# Side-chain replacements in a minibinder for a DUF3088 protein

The target is a DUF3088 domain-containing protein from the Bacteroidota/Chlorobiota group: MKKLFLLKADFQDASRADGKRYFCPDCVMIEGLLSYYPRLLNELEVKYVNFARPRPALVDLLGEENQSCPVLVLENGTFINDTNEIIRHLTENHKIGYSH

The starting design is a 93-residue minibinder: SSELEERFEERFEELDEVEDLVREVGDRQEINLFDAIRENMEDLYEDYEERKDVETPSNPKVFRLMIEQMEKLHEIFLSLVEKVEEKLEERNQ

Predicted starting complex, target first:
């Protein structure tokens, strides 16, 4: 089963020291697709990770050099970490609509 | 594991020890930084807790990376404490 890793929303970043809470825009875009096409939840294992590095589940699967989110890990262990390519893969393989 | 667990305990104790001082004499940015450091430490500890009892080949690397991140946060923390302690000294003059 493919694994989709997204950042948890509403995080702080100690390196910025600004009191603001953040979300990952690309992860929000993918969350929107899960909301529009909830059958994806039956076809993907969706996992949420903390903002701070290391992100242990990603280190385990992809190595320390590949910890970015969003990321789609395919059944053969290869991965897609470009948001538009993730969307294209979901469109072509999981019967969701096309990005306009 | 026991060494990394002890480091987490020490860091949280240090945060607890200075919280009242930071909130009393720190400006908004210093208080925001303190809160962000604690939250980032708590997230790091959450990840550590989930994996400390799981054997994977990557554990030594992950734990080393956690120590490195903890050290970065600690450097930021020490700089914050120095600034806040200077403010306290100025009040006592």
């Amino acid at each position: 089963m493919k694994k989709l890793f997204l950042l948890k929303a509403d995080f702080q970043d100690a390196s910025r020291a600004d009191g603001k809470r953040y979300f990952c825009p690309d992860c929000v875009m993918i969350e929107g697709l899960l909301s529009y096409y909830p059958r994806l939840l039956n076809e993907l294992e969706v996992k949420y990770v903390n903002f701070a590095r290391p992100r242990p589940a990603l280190v385990d699967l992809l190595g320390e050099e590949n910890q970015s989110c969003p990321v789609l890990v395919l059944e053969n262990g290869t991965f897609i970490n470009d948001t538009n390519e993730i969307i294209r893969h979901l469109t072509e393989n999981h019967k969701i609509g096309y990005s306009h | 594991s026991s060494e990394l667990e002890e480091r987490f305990e020490e860091r949280f104790e240090e945060l607890d020890e200075v919280e009242d001082l930071v909130r009393e004499v720190g400006d908004r940015q210093e208080i925001n930084l303190f809160d962000a450091i604690r939250e980032n430490m708590e997230d790091l500890y959450e990840d550590y807790e989930e994996r400390k009892d799981v054997e994977t080949p990557s554990n030594p690397k992950v734990f080393r990376l956690m120590i490195e991140q903890m050290e970065k946060l600690h450097e930021i923390f020490l700089s914050l404490v120095e600034k806040v302690e200077e403010k306290l000294e100025e009040r006592n003059q």

The site consists mostly of target loops, around K8 to G19, N50 to P54, and E64, plus a helical stretch carrying P56, V59 and D60. The binder's helix 2 runs past target Q12, A14 and N50 with a largely polar face. Its helix 3 lays nonpolar side chains against target P54, P56 and V59.

All structures and binding effects here are computed, and none has been tested experimentally. Each design is compared with its parent, the best design so far.

## D47R and V62L

Q: Should the D47R, V62L design be considered a downgrade from the parent?

A: Yes, a large predicted downgrade. On helix 2, D47 hydrogen-bonds to target N50, while the longer arginine reaches the backbone of target A52 and P54. On helix 3, L62 adds contact with target P54. Meanwhile, binder N40 loses its hydrogen bonds to the backbone of target Q12 and A14. The extra bulk may shift helix 2, though neither replacement can be blamed alone.

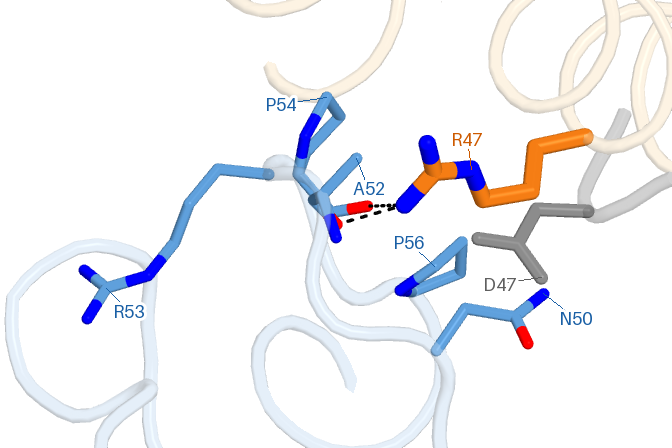
D47R, with the old side chain gray, the new one orange, and target residues including N50, A52 and P54 blue. Dashes in these pictures mark polar contacts in a single prediction; the text goes by what most predictions agree on, which may be fewer bonds.

## A36S, R51E and L65Q

Q: With A36S, R51E and L65Q, is binding increased, decreased or unchanged?

A: Decreased, and sharply, in the prediction. Binder R51 on helix 2 forms a salt bridge with target D60, and glutamate puts a like charge there instead. That repulsion plausibly contributes to the loss. New hydrogen bonds, from binder S36 to target Q12 and from binder Q65 to target E64 and Q67, do not rescue the design.

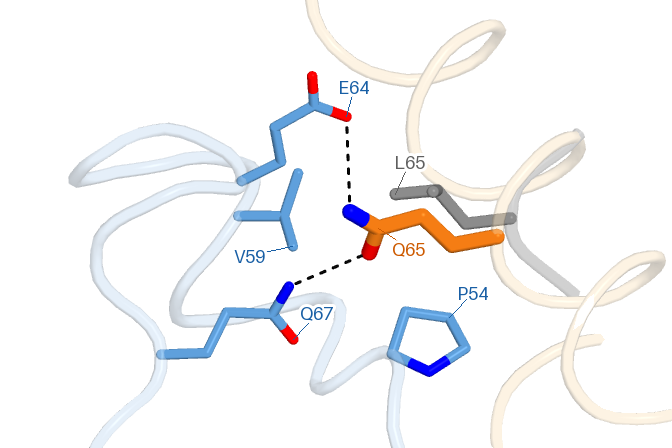
L65Q beside target P54, V59, E64 and Q67.

## Q29A and E39S

Q: Would Q29A and E39S tighten or loosen the grip on the target?

A: Tighten it, as modeled, and both are carried forward. Both shorten helix 2 side chains. Position 29 only grazes target A17 before and after. S39 still touches target Q12 but gives up the glutamate's hydrogen bond to it and salt bridge with target R21. Elsewhere, binder D43 and R51 gain hydrogen bonds to the backbone of target A52 and P56, respectively, so the trimming may let the helix settle better.

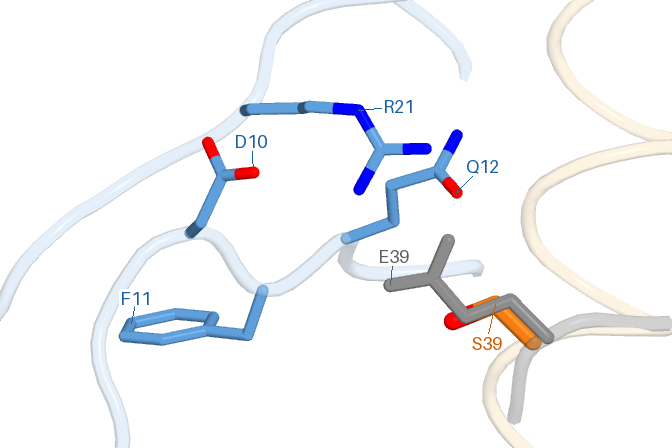
E39S beside target D10, F11, Q12 and R21.

## D43A and R51Y

Q: Do D43A and R51Y give better affinity than the parent has?

A: No, poorer predicted affinity. In mid-helix 2, alanine loses D43's hold on target A52, although its backbone hydrogen-bonds to target N50. Y51 exchanges the salt bridge with target D60 for a hydrogen bond and drops the bond to the backbone of target P56. Either loss could matter.

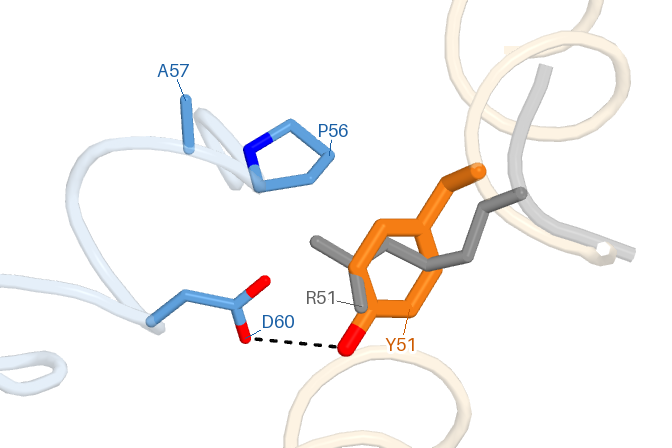
R51Y beside target P56, A57 and D60.

## D43M and E46P

Q: Is the design with D43M and E46P a step down from the parent?

A: Yes, a steep one in the prediction. In the parent, D43 bonds to the backbone of target A52, while E46 pairs with target K8 and hydrogen-bonds to target N50. The new design cannot be placed reliably on the target, so its contacts are unknown. Proline lacks the amide hydrogen a helix needs and may disrupt helix 2.

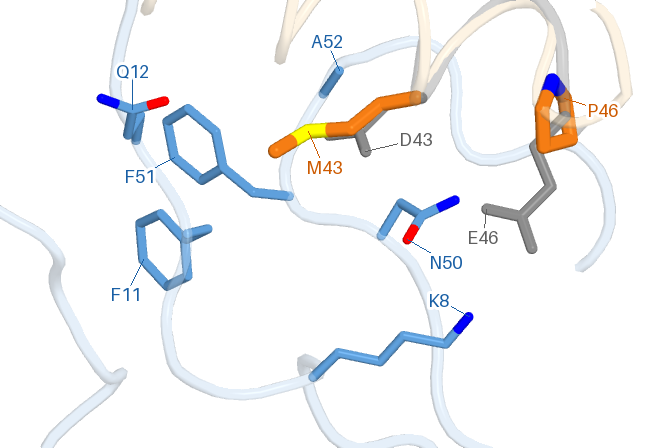
D43M and E46P with target residues including K8, N50 and A52.

## R51Y and L65Q

Q: Do R51Y and L65Q leave binding increased, decreased or unchanged?

A: Decreased, by the modeled estimate. Tyrosine again forfeits the salt bridge with target D60. On helix 3, L65 rests against target P54, V59 and E64; glutamine hydrogen-bonds to target E64 and Q67 but leaves V59. Exposed hydrogen bonds compete with water and may be poor payment for nonpolar contact, though L65Q is never tested alone.

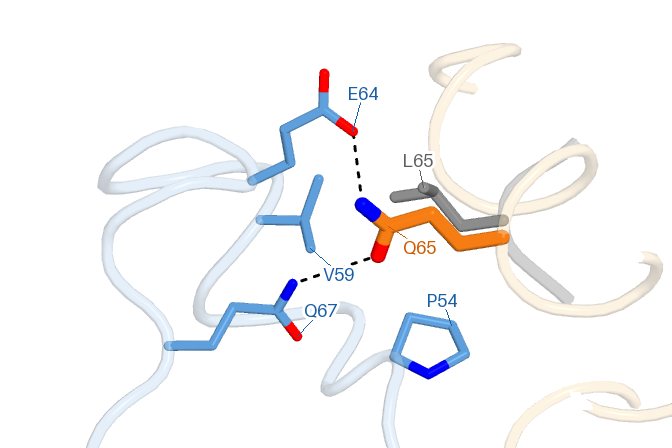
L65Q with target P54, V59, E64 and Q67.

## E46N and R64T

Q: Would E46N and R64T tighten or loosen the binder's hold?

A: Loosen it, according to the prediction. Binder E46 loses its salt bridge with target K8 and its hydrogen bond to target N50. On helix 3, binder R64 loses its salt bridge with target E64. Neither of the shorter, neutral side chains finds a lasting partner, probably for lack of reach and charge.

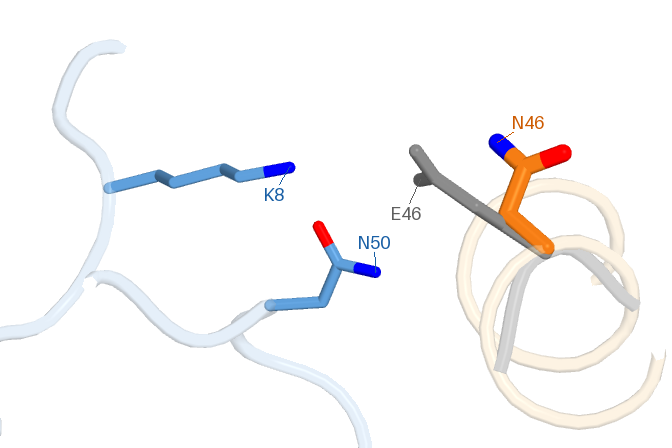
E46N beside target K8 and N50.

## D47E and T56A

Q: Do D47E and T56A improve on the parent's affinity?

A: No, the computed affinity is far poorer. E47 keeps the aspartate's contacts with target N50 and P56, while T56A, in a binder loop, removes only a faint touch on target D60. Binder D43 also lets go of target A52. The longer glutamate may nudge helix 2, but the contacts do not explain so large a drop.

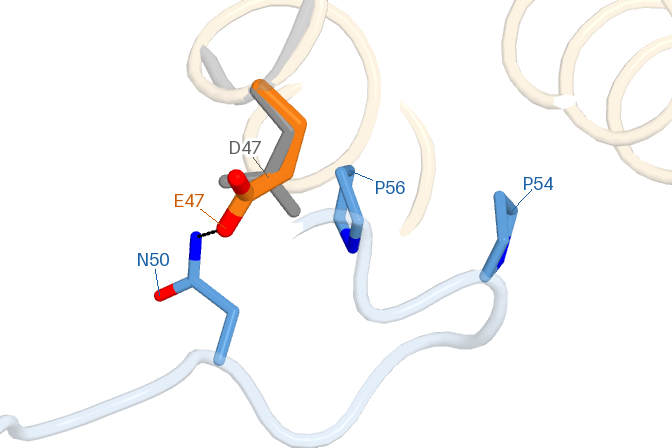
D47E beside target N50, P54 and P56.

## D35N, S39D and R51Y

Q: Should D35N, S39D and R51Y together count as a downgrade?

A: Yes, a predicted downgrade. Position 35 on helix 2 stays at the fringe of target Q12. D39 restores the hydrogen bond to target Q12 and salt bridge with target R21, yet binder D43 loses target A52, and Y51 cannot form a salt bridge with target D60. Tyrosine has now accompanied losses with different partners, which suggests this spot prefers arginine.

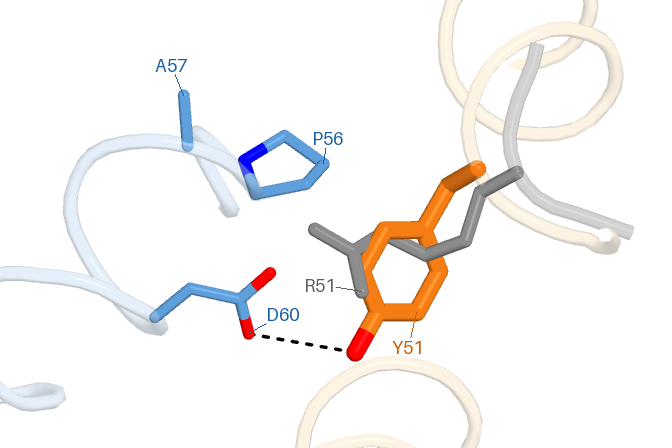
R51Y with target P56, A57 and D60.

## D35S and R64E

Q: Is binding increased, decreased or unchanged by D35S and R64E?

A: Essentially unchanged in the model, so the parent stays. S35 gains a hydrogen bond to target Q12, while reversing the charge at binder position 64 breaks the salt bridge with target E64. Either that bridge is dispensable or the changes offset each other. This hints that E46N was the costlier partner of R64T. Binder D43 loses target A52 here too, so that loss need not be harmful.

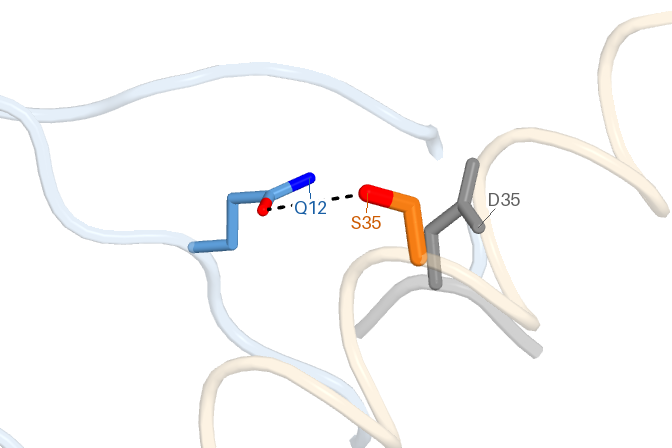
D35S beside target Q12.

## D43E and I76L

Q: Would D43E and I76L make the grip tighter or looser?

A: Tighter, as predicted, and both join the parent. With an extra methylene, E43 keeps the hydrogen bond to the backbone of target A52 and also reaches that of target F51. On helix 3, I76 had no stable contact, whereas L76 meets target A14 as binder L33 leaves it. Either replacement could supply the gain.

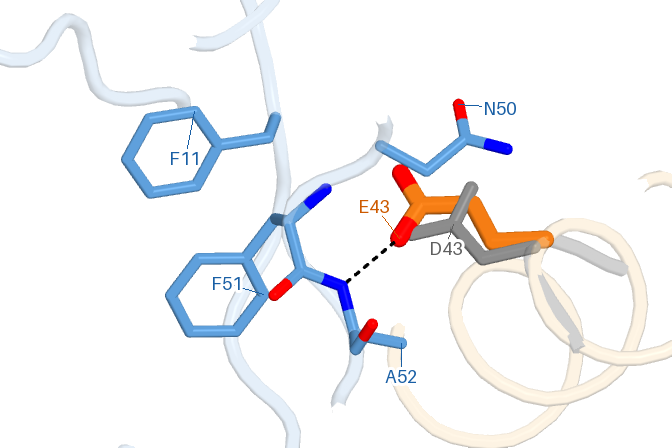
D43E beside target F11, N50, F51 and A52.

## R51H, V62L and L73H

Q: Do R51H, V62L and L73H give better affinity than the parent has?

A: No, the expected affinity is poorer. H51 still touches target P56 but loses the bond to its backbone and the salt bridge with target D60, as fits a shorter, mostly neutral side chain. On helix 3, L62 again adds target P54, position 73 still only brushes target A14, and L76 slips off that alanine. Losing the arginine is a likely contributor.

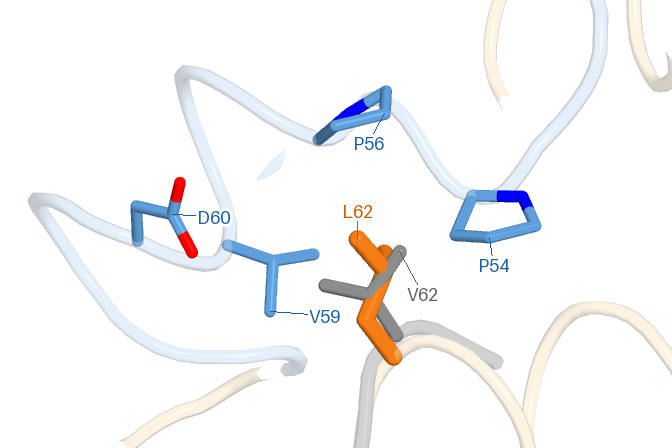
V62L beside target P54, P56, V59 and D60.

## L44V, N59K and K72Y

Q: Is the L44V, N59K, K72Y design a downgrade from the parent?

A: No, a predicted upgrade, and it becomes the parent. On helix 2, V44 skims target A52 and R53, where leucine skimmed target R53 and P54. On helix 3, position 59 has no settled contact either way, and Y72 newly grazes target S15. Binder Q69 gains a hydrogen bond to the backbone of target R53. The benefit may be indirect, since the replaced residues' own contacts explain little.

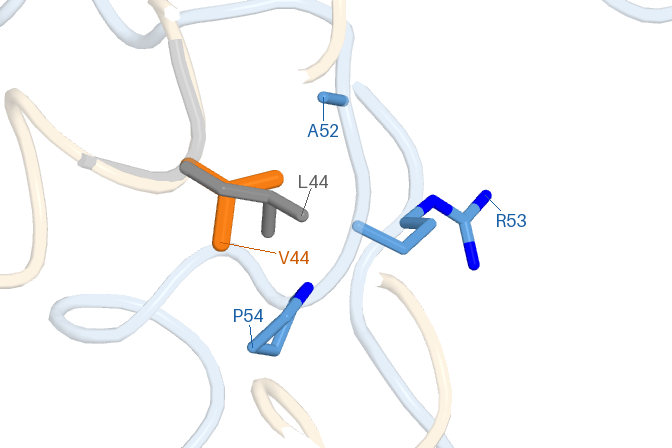
L44V beside target A52, R53 and P54.

## D35L and N40F

Q: With D35L and N40F, is binding increased, decreased or unchanged?

A: Greatly decreased, the prediction says. N40 on helix 2 hydrogen-bonds to the backbone of target Q12 and A14. Phenylalanine touches target D13, A14, F51 and A52 but cannot make those bonds, and binder L76 loses target A14. Since position 35 remains marginal, the likelier cause is a bulky ring covering backbone groups that need polar partners.

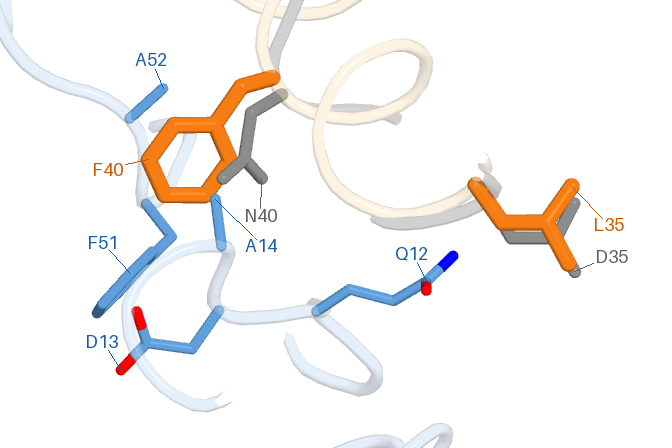
N40F and D35L with target Q12, D13, A14, F51 and A52.

## L33Q and E71Q

Q: Would L33Q and E71Q tighten or loosen the grip?

A: Likely neither, as modeled, and they are not kept. On helix 2, Q33 lies against target A17 as leucine did, and position 71 on helix 3 makes no consistent contact. Binder N40 adds contact with target A14, while binder Q69 loses its bond to the backbone of target R53, suggesting that bond is not essential.

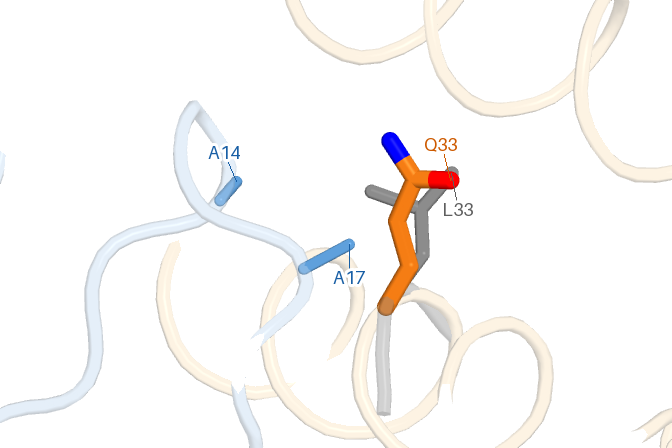
L33Q beside target A14 and A17.

## L33Q and M66F

Q: Do L33Q and M66F give better affinity than the parent has?

A: No, about equal predicted affinity, so the parent stays. Q33 keeps target A17. On helix 3, M66 touches target P54, and phenylalanine extends to target P56 as well. Aromatic rings often sit well against proline, but any gain may be offset as binder Q69 loses its hydrogen bond and binder S58 eases away from target D60.

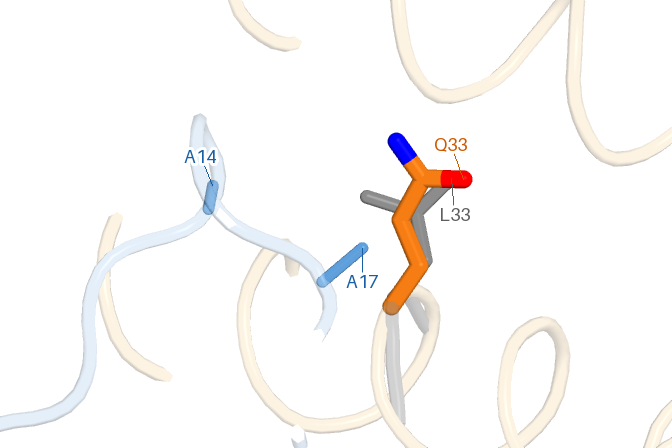
L33Q with target A14 and A17.

## L33Q and D47S

Q: Should L33Q with D47S be considered a downgrade?

A: No, essentially a lateral move in the prediction, and it is not carried forward. Q33 again touches target A17. S47 stays against target P56 but drops the hydrogen bond to target N50. Since the designs with arginine or glutamate here fare far worse, size may matter more than that bond.

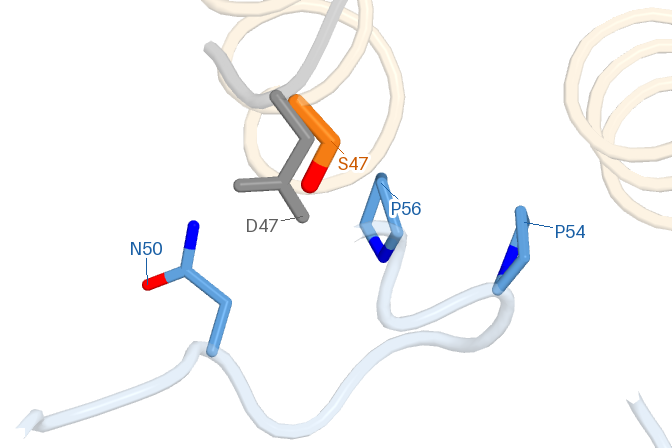
D47S beside target N50, P54 and P56.

## The resulting design

The best design carries Q29A, E39S, D43E, L44V, N59K, K72Y and I76L. It is predicted to bind far better than the start, with a confidently modeled interface.

Its sequence is: SSELEERFEERFEELDEVEDLVREVGDRAEINLFDAIRSNMEEVYEDYEERKDVETPSKPKVFRLMIEQMEYLHELFLSLVEKVEEKLEERNQ

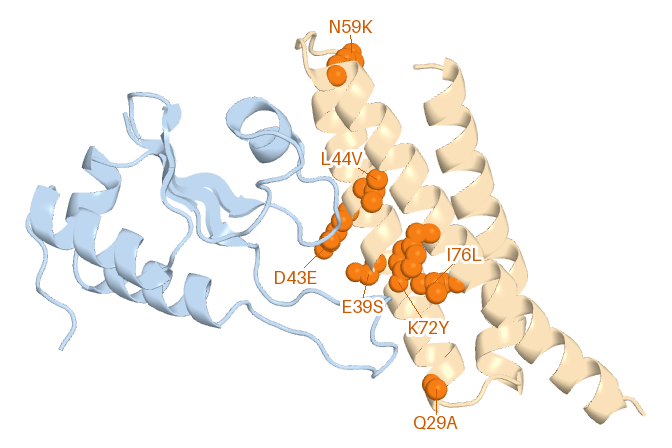
The final complex, with the target pale blue, the binder pale orange, and side chains that differ from the start as orange spheres.

## What this target wants from a binder

Because the replacements come in groups, these preferences are inferences. On helix 2, the predictions favor polar side chains that reach the target's loop backbone: N40 for target Q12 and A14, and E43 for target F51 and A52. They also favor matched charges, with E46 facing target K8 and R51 facing target D60, along with a small neutral residue at 39 and a short one at 47.

On helix 3, the favored design keeps nonpolar V62, L65 and M66 over the target's P54, P56 and V59 patch, Q69 against target R53, and L76 against target A14. Binder positions 33, 64 and 66 appear to tolerate change.

The predictions disfavor replacing R51, shortening E46 or making it proline, lengthening residue 47, and putting an aromatic ring at 40. Leucine at 62 and glutamine at 65 appear only in losing designs, so their added contacts deserve caution too.